Student: The target is the amino acid ABC transporter ATP-binding protein from Fructobacillus fructosus.

Target sequence: MIQIQNLTKQFGDKTIFKNLSLTLDDGEILTVMGPSGIGKTTLIKVLTGLEEAQSGTITIENEQFPVGTPQVSKQFALIFQDFNLFPHLTMKENIELAPKIVKKEDLPSITQKTSELLRKLNITEQANLYPYQLSGGQKQRVAIARALAMEPQVIIYDEPTSGLDEQSTKQVESIMLQLKKEGVSQLVVTHDLPFEKNISDRTFDFTKEVSK

Starting minibinder: MKFEDLSEEVKKYLKEDEDSKAFLVIQYGPQFKDEKELVKLVRLQFPEISEGNAEEIVKYIQDLIANQ

Here is the predicted structure of the unmutated complex.
């Protein structure tokens, strides 16, 4: 279980949220719902260390940390709305880039783990393709594989169905439900009600739960 | 630009980062299309970094997302 407590974020004199608290249970899919621009993206940037917050704490495994602590922020792997796959790298190269630079594992170990992720997500035969050669669902699987390669406690999705057709959306749902079955904790920022209904264990409504 | 082309000091920032600050910069840096915002991310993760080394990291990240 992860507990976020009393999180406050301001840009200058503009308050985005104040005293926001939220919990994520082990192996849960928690959806964060609300209209575009209300602060959902700011929340996930604060959790992943991409933005500073004025105050707040995160409790992981009964140990409490200030929000923005890098060792804690790395436990949250964010998948952006447009996936942000590097267009000049193959799927394999996209997955391996961060581990090769920042993990102290040797290359054979990284390659083996990448092969296992490709098999797990059923994209092995596409390993040497570039993002422009992939379907939306295949790009999503690569983005998930890249996130999993750093062994996070939580995967965070920013509007994962935005711009996808119905078939690609169902592929996203399927992989997220598979990861839930494997015990992966997931936090989803979305305003897609049908999608939320299909995958969510619990909903945090930003408009109801967040003060300004 | 390849990782191996970076200066030795910048390589240390990215390779010897025990606190996973390099992970945040490498994994998420491409989201920042504005160079000033990318510089802010780098300085946020590496507060004591020199301006030259921060600019080198920024150029590397921009090359990752722009290179063909």

Tutor: Every structure and outcome here is a computed prediction, and none is a laboratory measurement.

Student: In the binder's first helix, D19 hydrogen-bonds to target Q71. Does D19E weaken or strengthen the grip?

Tutor: Neither, the predicted grip is essentially unchanged. The binder shifts, and the longer glutamate only grazes target V102, so the bond to Q71 seems dispensable. A mutation is kept only if it improves on the parent sequence, the best design so far, so D19 stays.

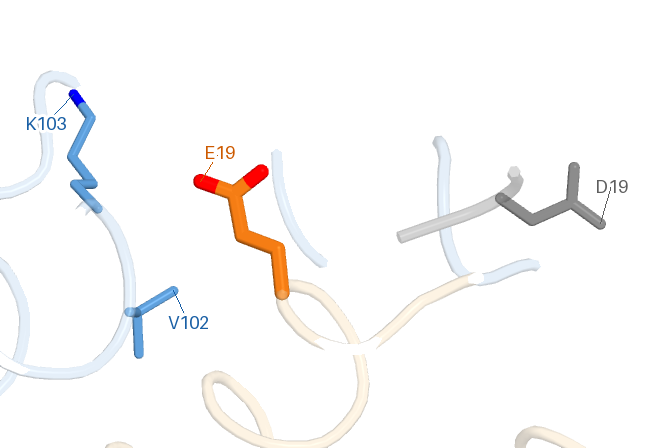
D19E near target V102 and K103, with the old binder laid onto the new pose, the old side chain gray, the new one orange and target residues blue. These views use one predicted model apiece and draw its polar contacts as dashes; the description keeps to bonds found in a majority of the models.

Student: N67, in the third helix, rests against target H88 and bonds to it through its own backbone. Does N67S favor or disfavor binding?

Tutor: It is predicted to do neither. Serine keeps both contacts, probably because a backbone hydrogen bond asks little of the side chain.

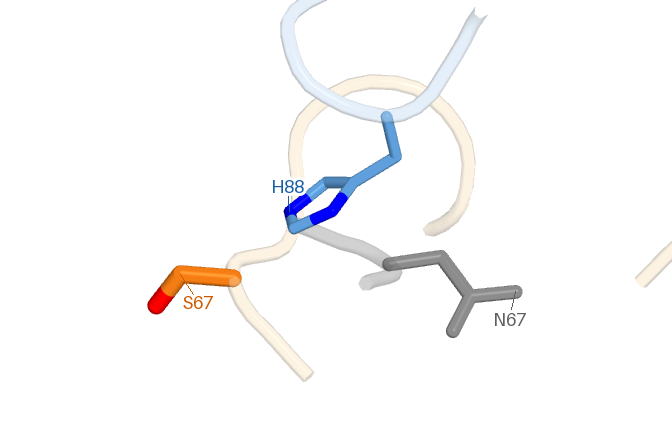
N67S beside target H88, with the old binder laid onto the new pose.

Student: A22, in the first helix, sits against target V102. Is A22S predicted to improve on the parent sequence?

Tutor: No, it is a step backward. The binder can no longer be placed reliably, so there are no new contacts to read. One possibility is that a hydroxyl is costly to bury against a nonpolar valine.

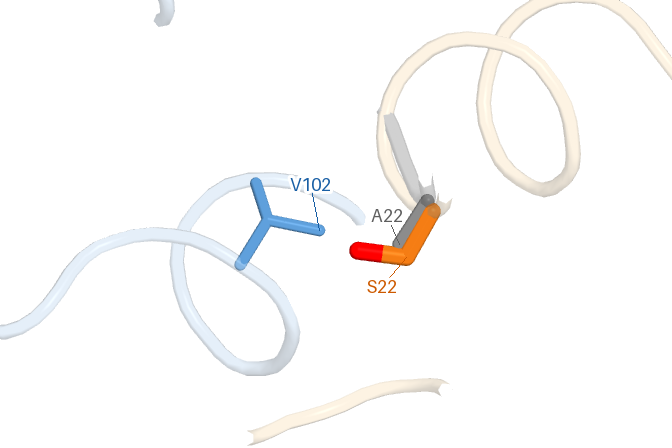
A22S with target V102.

Student: Its neighbor F23 touches target K74 and M150. Assume F23M is introduced. Is binding predicted to drop?

Tutor: No, it is predicted to stay level. Methionine keeps target M150 and meets V102 in place of K74. A flexible hydrophobic chain can apparently stand in for the ring.

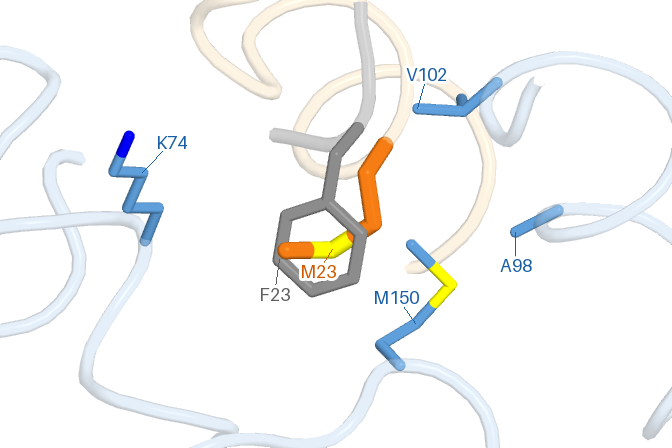
F23M among target K74, A98, V102 and M150.

Student: Y28, in the first helix, lies against target L50, L78 and F80 and hydrogen-bonds to the backbone of F76 and L78. Is Y28M harmful or helpful?

Tutor: Neither, going by the prediction. The binder adopts a different pose, where methionine just brushes target F86. The contacts don't explain why losing so much costs nothing.

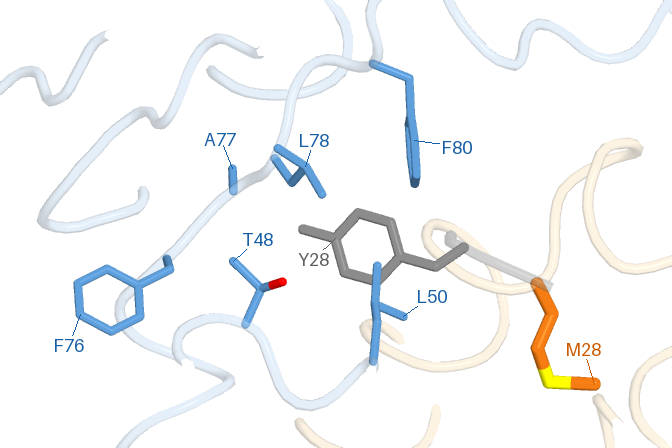
Y28M with target L50, F76, L78 and F80.

Student: I65, in the third helix, leans on target F86. Does I65V loosen or tighten the grip?

Tutor: The modelled grip is about the same. The shorter valine loses F86 and hardly reaches target H88, which suggests that the original contact contributes little.

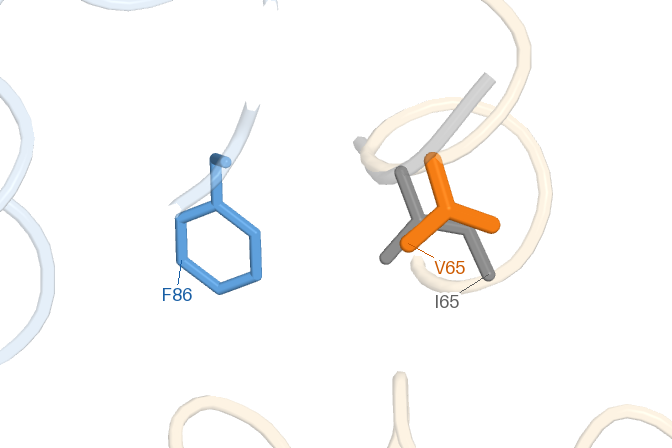
I65V near target F86.

Student: Beside it, L64 touches target L97, and its backbone bonds to target H88. Comment on whether L64N favors binding.

Tutor: It makes no clear difference to predicted binding. Asparagine keeps the backbone bond, adds another hydrogen bond to H88, and touches target F86 and H88 instead of L97. The polar gain may simply offset the hydrophobic loss.

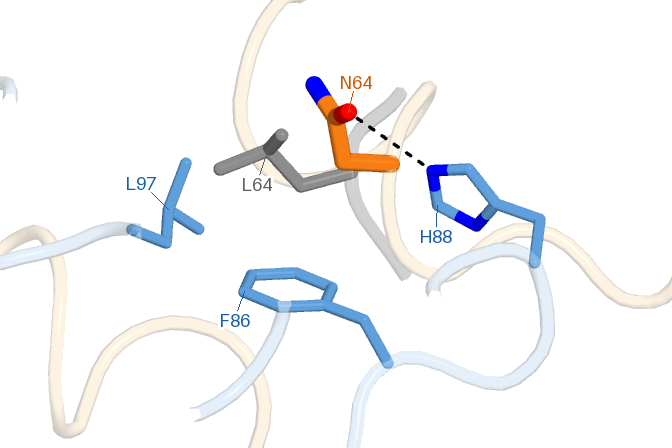
L64N among target F86, H88 and L97.

Student: K21, in the first helix, contacts target P70. Is K21L expected to improve on the parent sequence?

Tutor: Yes, it is a predicted improvement, and it becomes the parent sequence. Yet leucine has no lasting contact with the target. The binder shifts: its E18 forms a salt bridge with target K104, its D19 meets V102 and its F23 meets S73. Meanwhile binder F3, S20 and F23 lose target I101, K74 and M150, respectively. The benefit seems indirect, perhaps because leucine suits a helix and alters how this one settles.

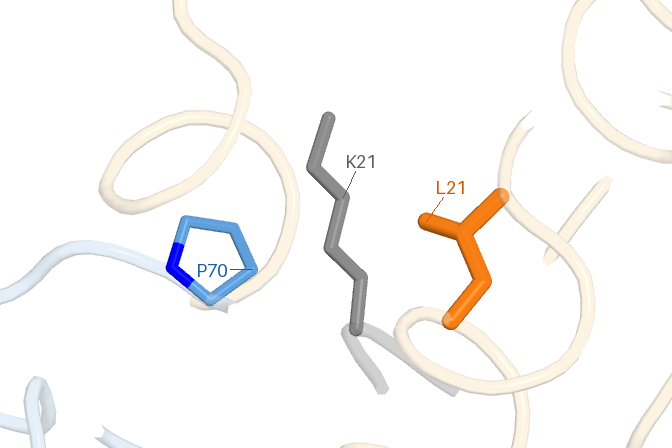
K21L with target P70.

Student: In this parent sequence, P30 of the first helix nestles against the target loop at N84, L85 and F86. With P30H, is binding predicted to drop?

Tutor: Yes, it is predicted to drop. Histidine keeps target N84 and F86 but trades L85 for P87, and binder F23 loses target S73. The compact proline probably fits this loop better than a larger, more polar ring.

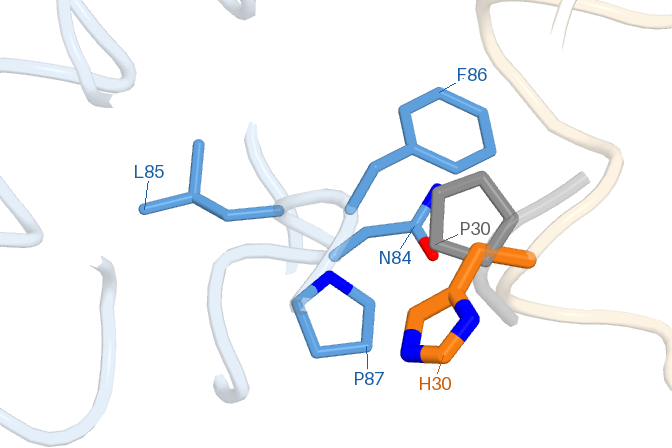
P30H against target N84, L85, F86 and P87.

Student: Q45, in the second helix, touches target P70 and hydrogen-bonds to S73 and the backbone of G49. Is Q45T harmful or helpful?

Tutor: Harmful, according to the prediction. Threonine makes neither bond and only skims P70. Other contacts rearrange too, and binder E18 loses its salt bridge. Threonine is likely too short to reach glutamine's partners.

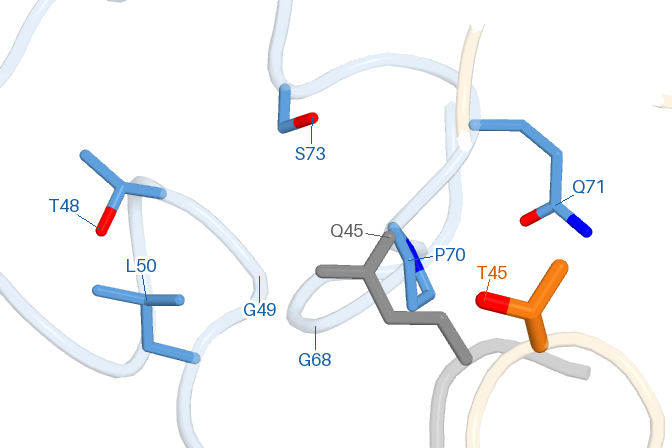
Q45T near target G49, P70 and S73.

Student: Binder D19 now touches target V102 and forms a salt bridge with K104. Does D19L weaken or strengthen the grip?

Tutor: It weakens the predicted grip. Leucine still touches V102 but cannot pair with the lysine, and binder F23 loses target S73. The negative charge seems useful, which fits the earlier tolerance of glutamate, although that round had a different parent sequence.

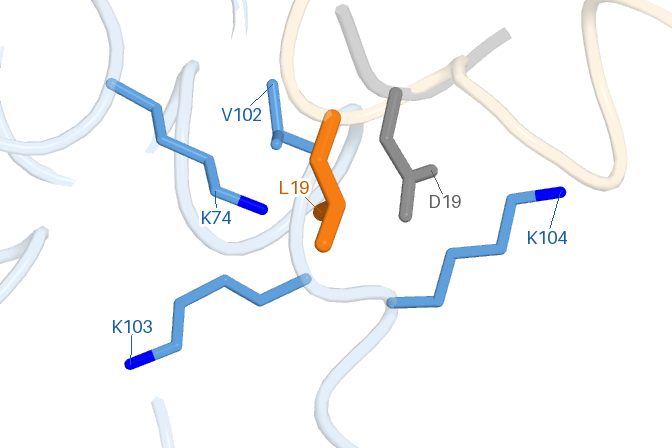
D19L among target K74, V102, K103 and K104.

Student: Q31, in the first helix, lies on target F80, and its backbone bonds to target N84. Does Q31L favor or disfavor binding?

Tutor: Neither, as computed. Leucine touches both residues but the hydrogen bond is gone, so nonpolar contact may make up for it.

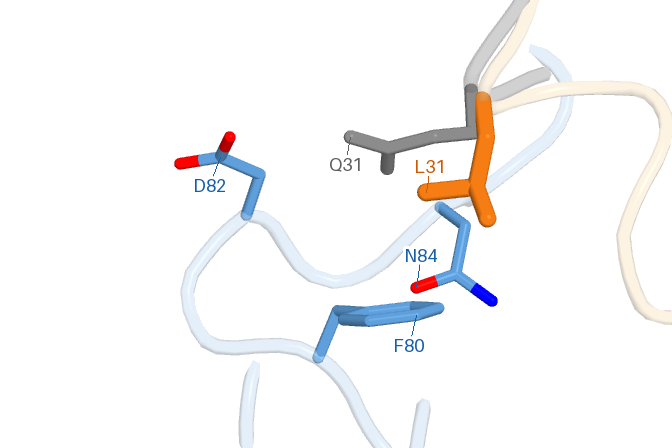
Q31L beside target F80, D82 and N84.

Student: Binder I65 now contacts both F86 and L97 on the target. Is I65T predicted to beat the parent sequence?

Tutor: No, they come out roughly equal. Threonine holds on to L97 and loses F86, while a few first-helix contacts lapse. As with valine, the position appears to tolerate a smaller side chain.

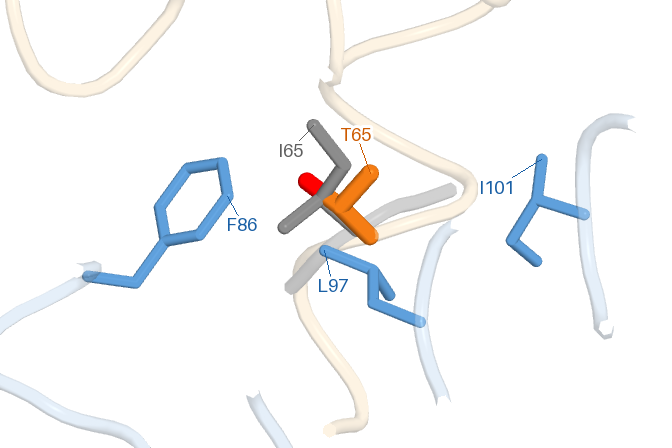
I65T with target F86, L97 and I101.

Student: L44, in the second helix, rests on target E51 and E52. Suppose the mutation is L44T. Is binding expected to fall?

Tutor: No, it is expected to hold steady. Threonine makes only glancing contact with target G49, E51 and E52. Leucine probably gains little from lying against these charged loop residues.

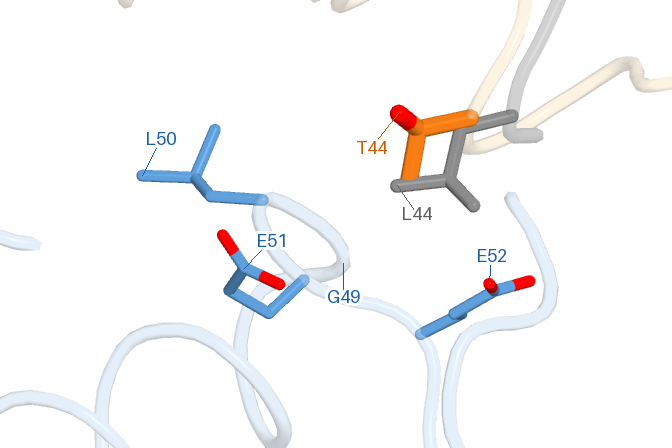
L44T near target G49, L50, E51 and E52.

Student: E18, in the first helix, has that salt bridge to target K104. Is E18Y harmful or helpful?

Tutor: Helpful, the prediction says, and it joins K21L in the parent sequence. Tyrosine lies against target I101, V102 and K104 and hydrogen-bonds to the backbone of I101. Binder A22 regains target V102, while binder D19 and F23 lose it. A broad ring plausibly gets more from these nonpolar side chains, including the lysine's carbon stem, than the charge pair does.

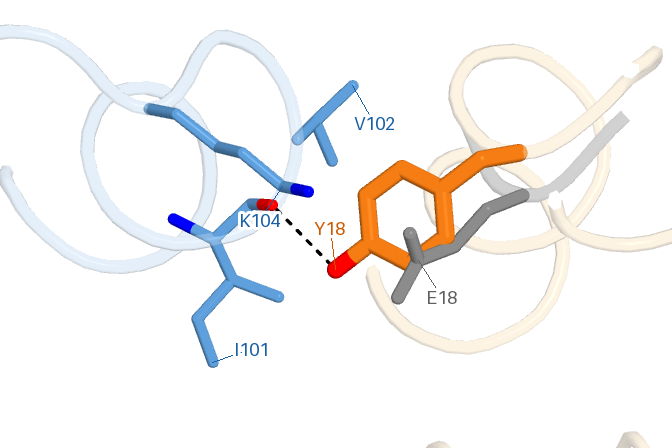
E18Y against target I101, V102 and K104.

Student: G29, in the first helix, has no consistent target contact. Does G29I weaken or strengthen the grip?

Tutor: Neither, the computed grip hardly moves. Isoleucine reaches target F86, and binder F23 picks up target V102 and M150. The contacts don't show why these additions bring no benefit.

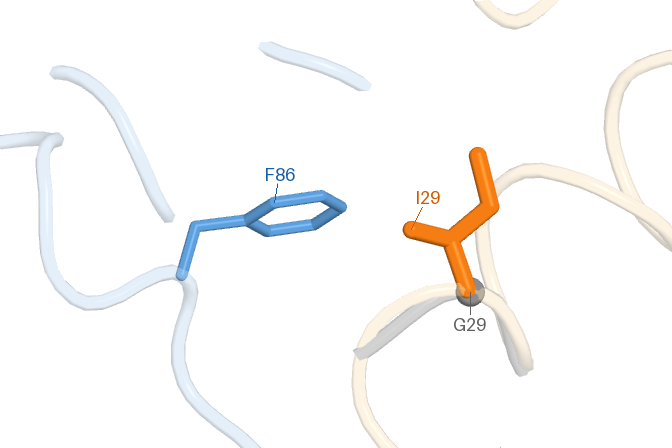
G29I beside target F86.

Student: Binder Y18 touches target I101, V102 and K104 and bonds to the I101 backbone. Does removing its hydroxyl with Y18F favor or disfavor binding?

Tutor: It is predicted to do neither, so tyrosine stays. Phenylalanine keeps I101 and K104 but loses V102 and the hydrogen bond. This suggests that the ring, more than the hydroxyl, accounts for the advantage over glutamate.

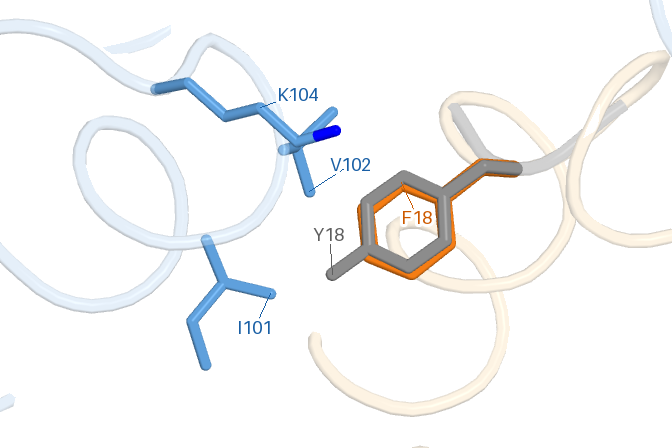
Y18F with target I101, V102 and K104.

Student: I26, in the first helix, sits against a target helix at L97, A98 and I101. Is I26V predicted to improve on the parent sequence?

Tutor: Yes, it is a predicted improvement and is carried forward. Valine keeps those contacts, adds target V102, and bonds through its backbone to target R146. Being one carbon smaller may let the binder's helix seat more closely.

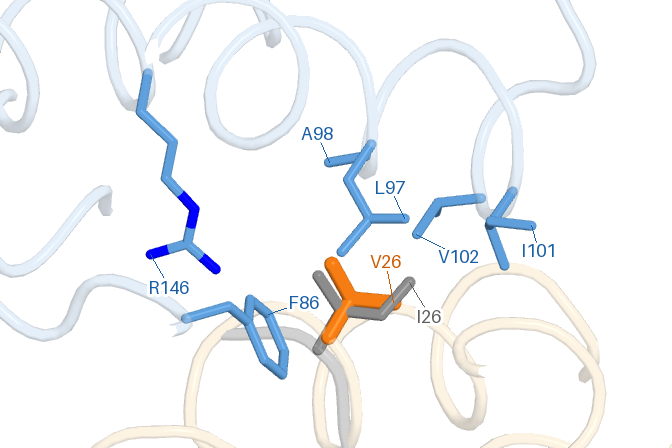
I26V among target F86, L97, A98, I101, V102 and R146.

Student: Which design is best overall?

Tutor: The one combining E18Y, K21L and I26V. It is predicted to be far better than the start, and its interface is modelled with confidence.

Final sequence: MKFEDLSEEVKKYLKEDYDSLAFLVVQYGPQFKDEKELVKLVRLQFPEISEGNAEEIVKYIQDLIANQ

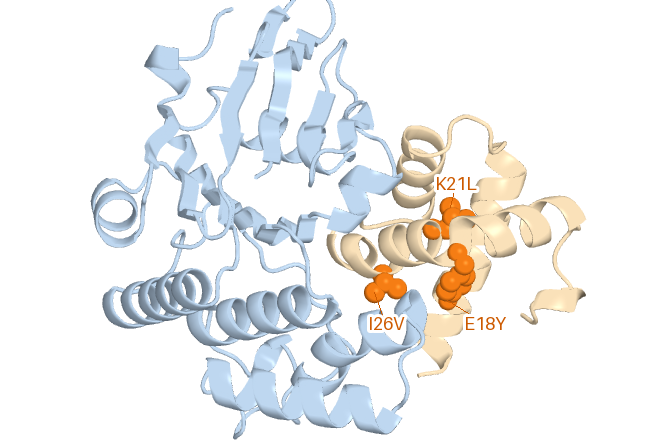
The final complex, with the target pale blue, the binder pale orange and the side chains changed by E18Y, K21L and I26V as orange spheres.

Student: What does this target want from a binder?

Tutor: The predictions favor a first helix that fits closely against the target's nonpolar L97, A98, I101 and V102. On the binder, that means an aromatic ring at 18, alanine at 22 and valine in preference to isoleucine at 26. They also favor an acidic residue at 19, near target K104, and leucine at 21, which seems to act indirectly.

Further along, compact proline at binder position 30 suits the target loop from N84 to F86. In the second helix, position 45 appears to need glutamine's long polar reach to target G49 and S73. Binder Q27 also bonds to target L78 and N84, though no round tests it.

Binder positions 23, 28, 29, 31, 44, 64, 65 and 67 accept the mutations tried without predicted gain, although Y28M changes the pose. The changes to avoid are a hydroxyl at 22, a larger polar ring at 30, a shortened side chain at 45 and a hydrophobic replacement for the charge at 19.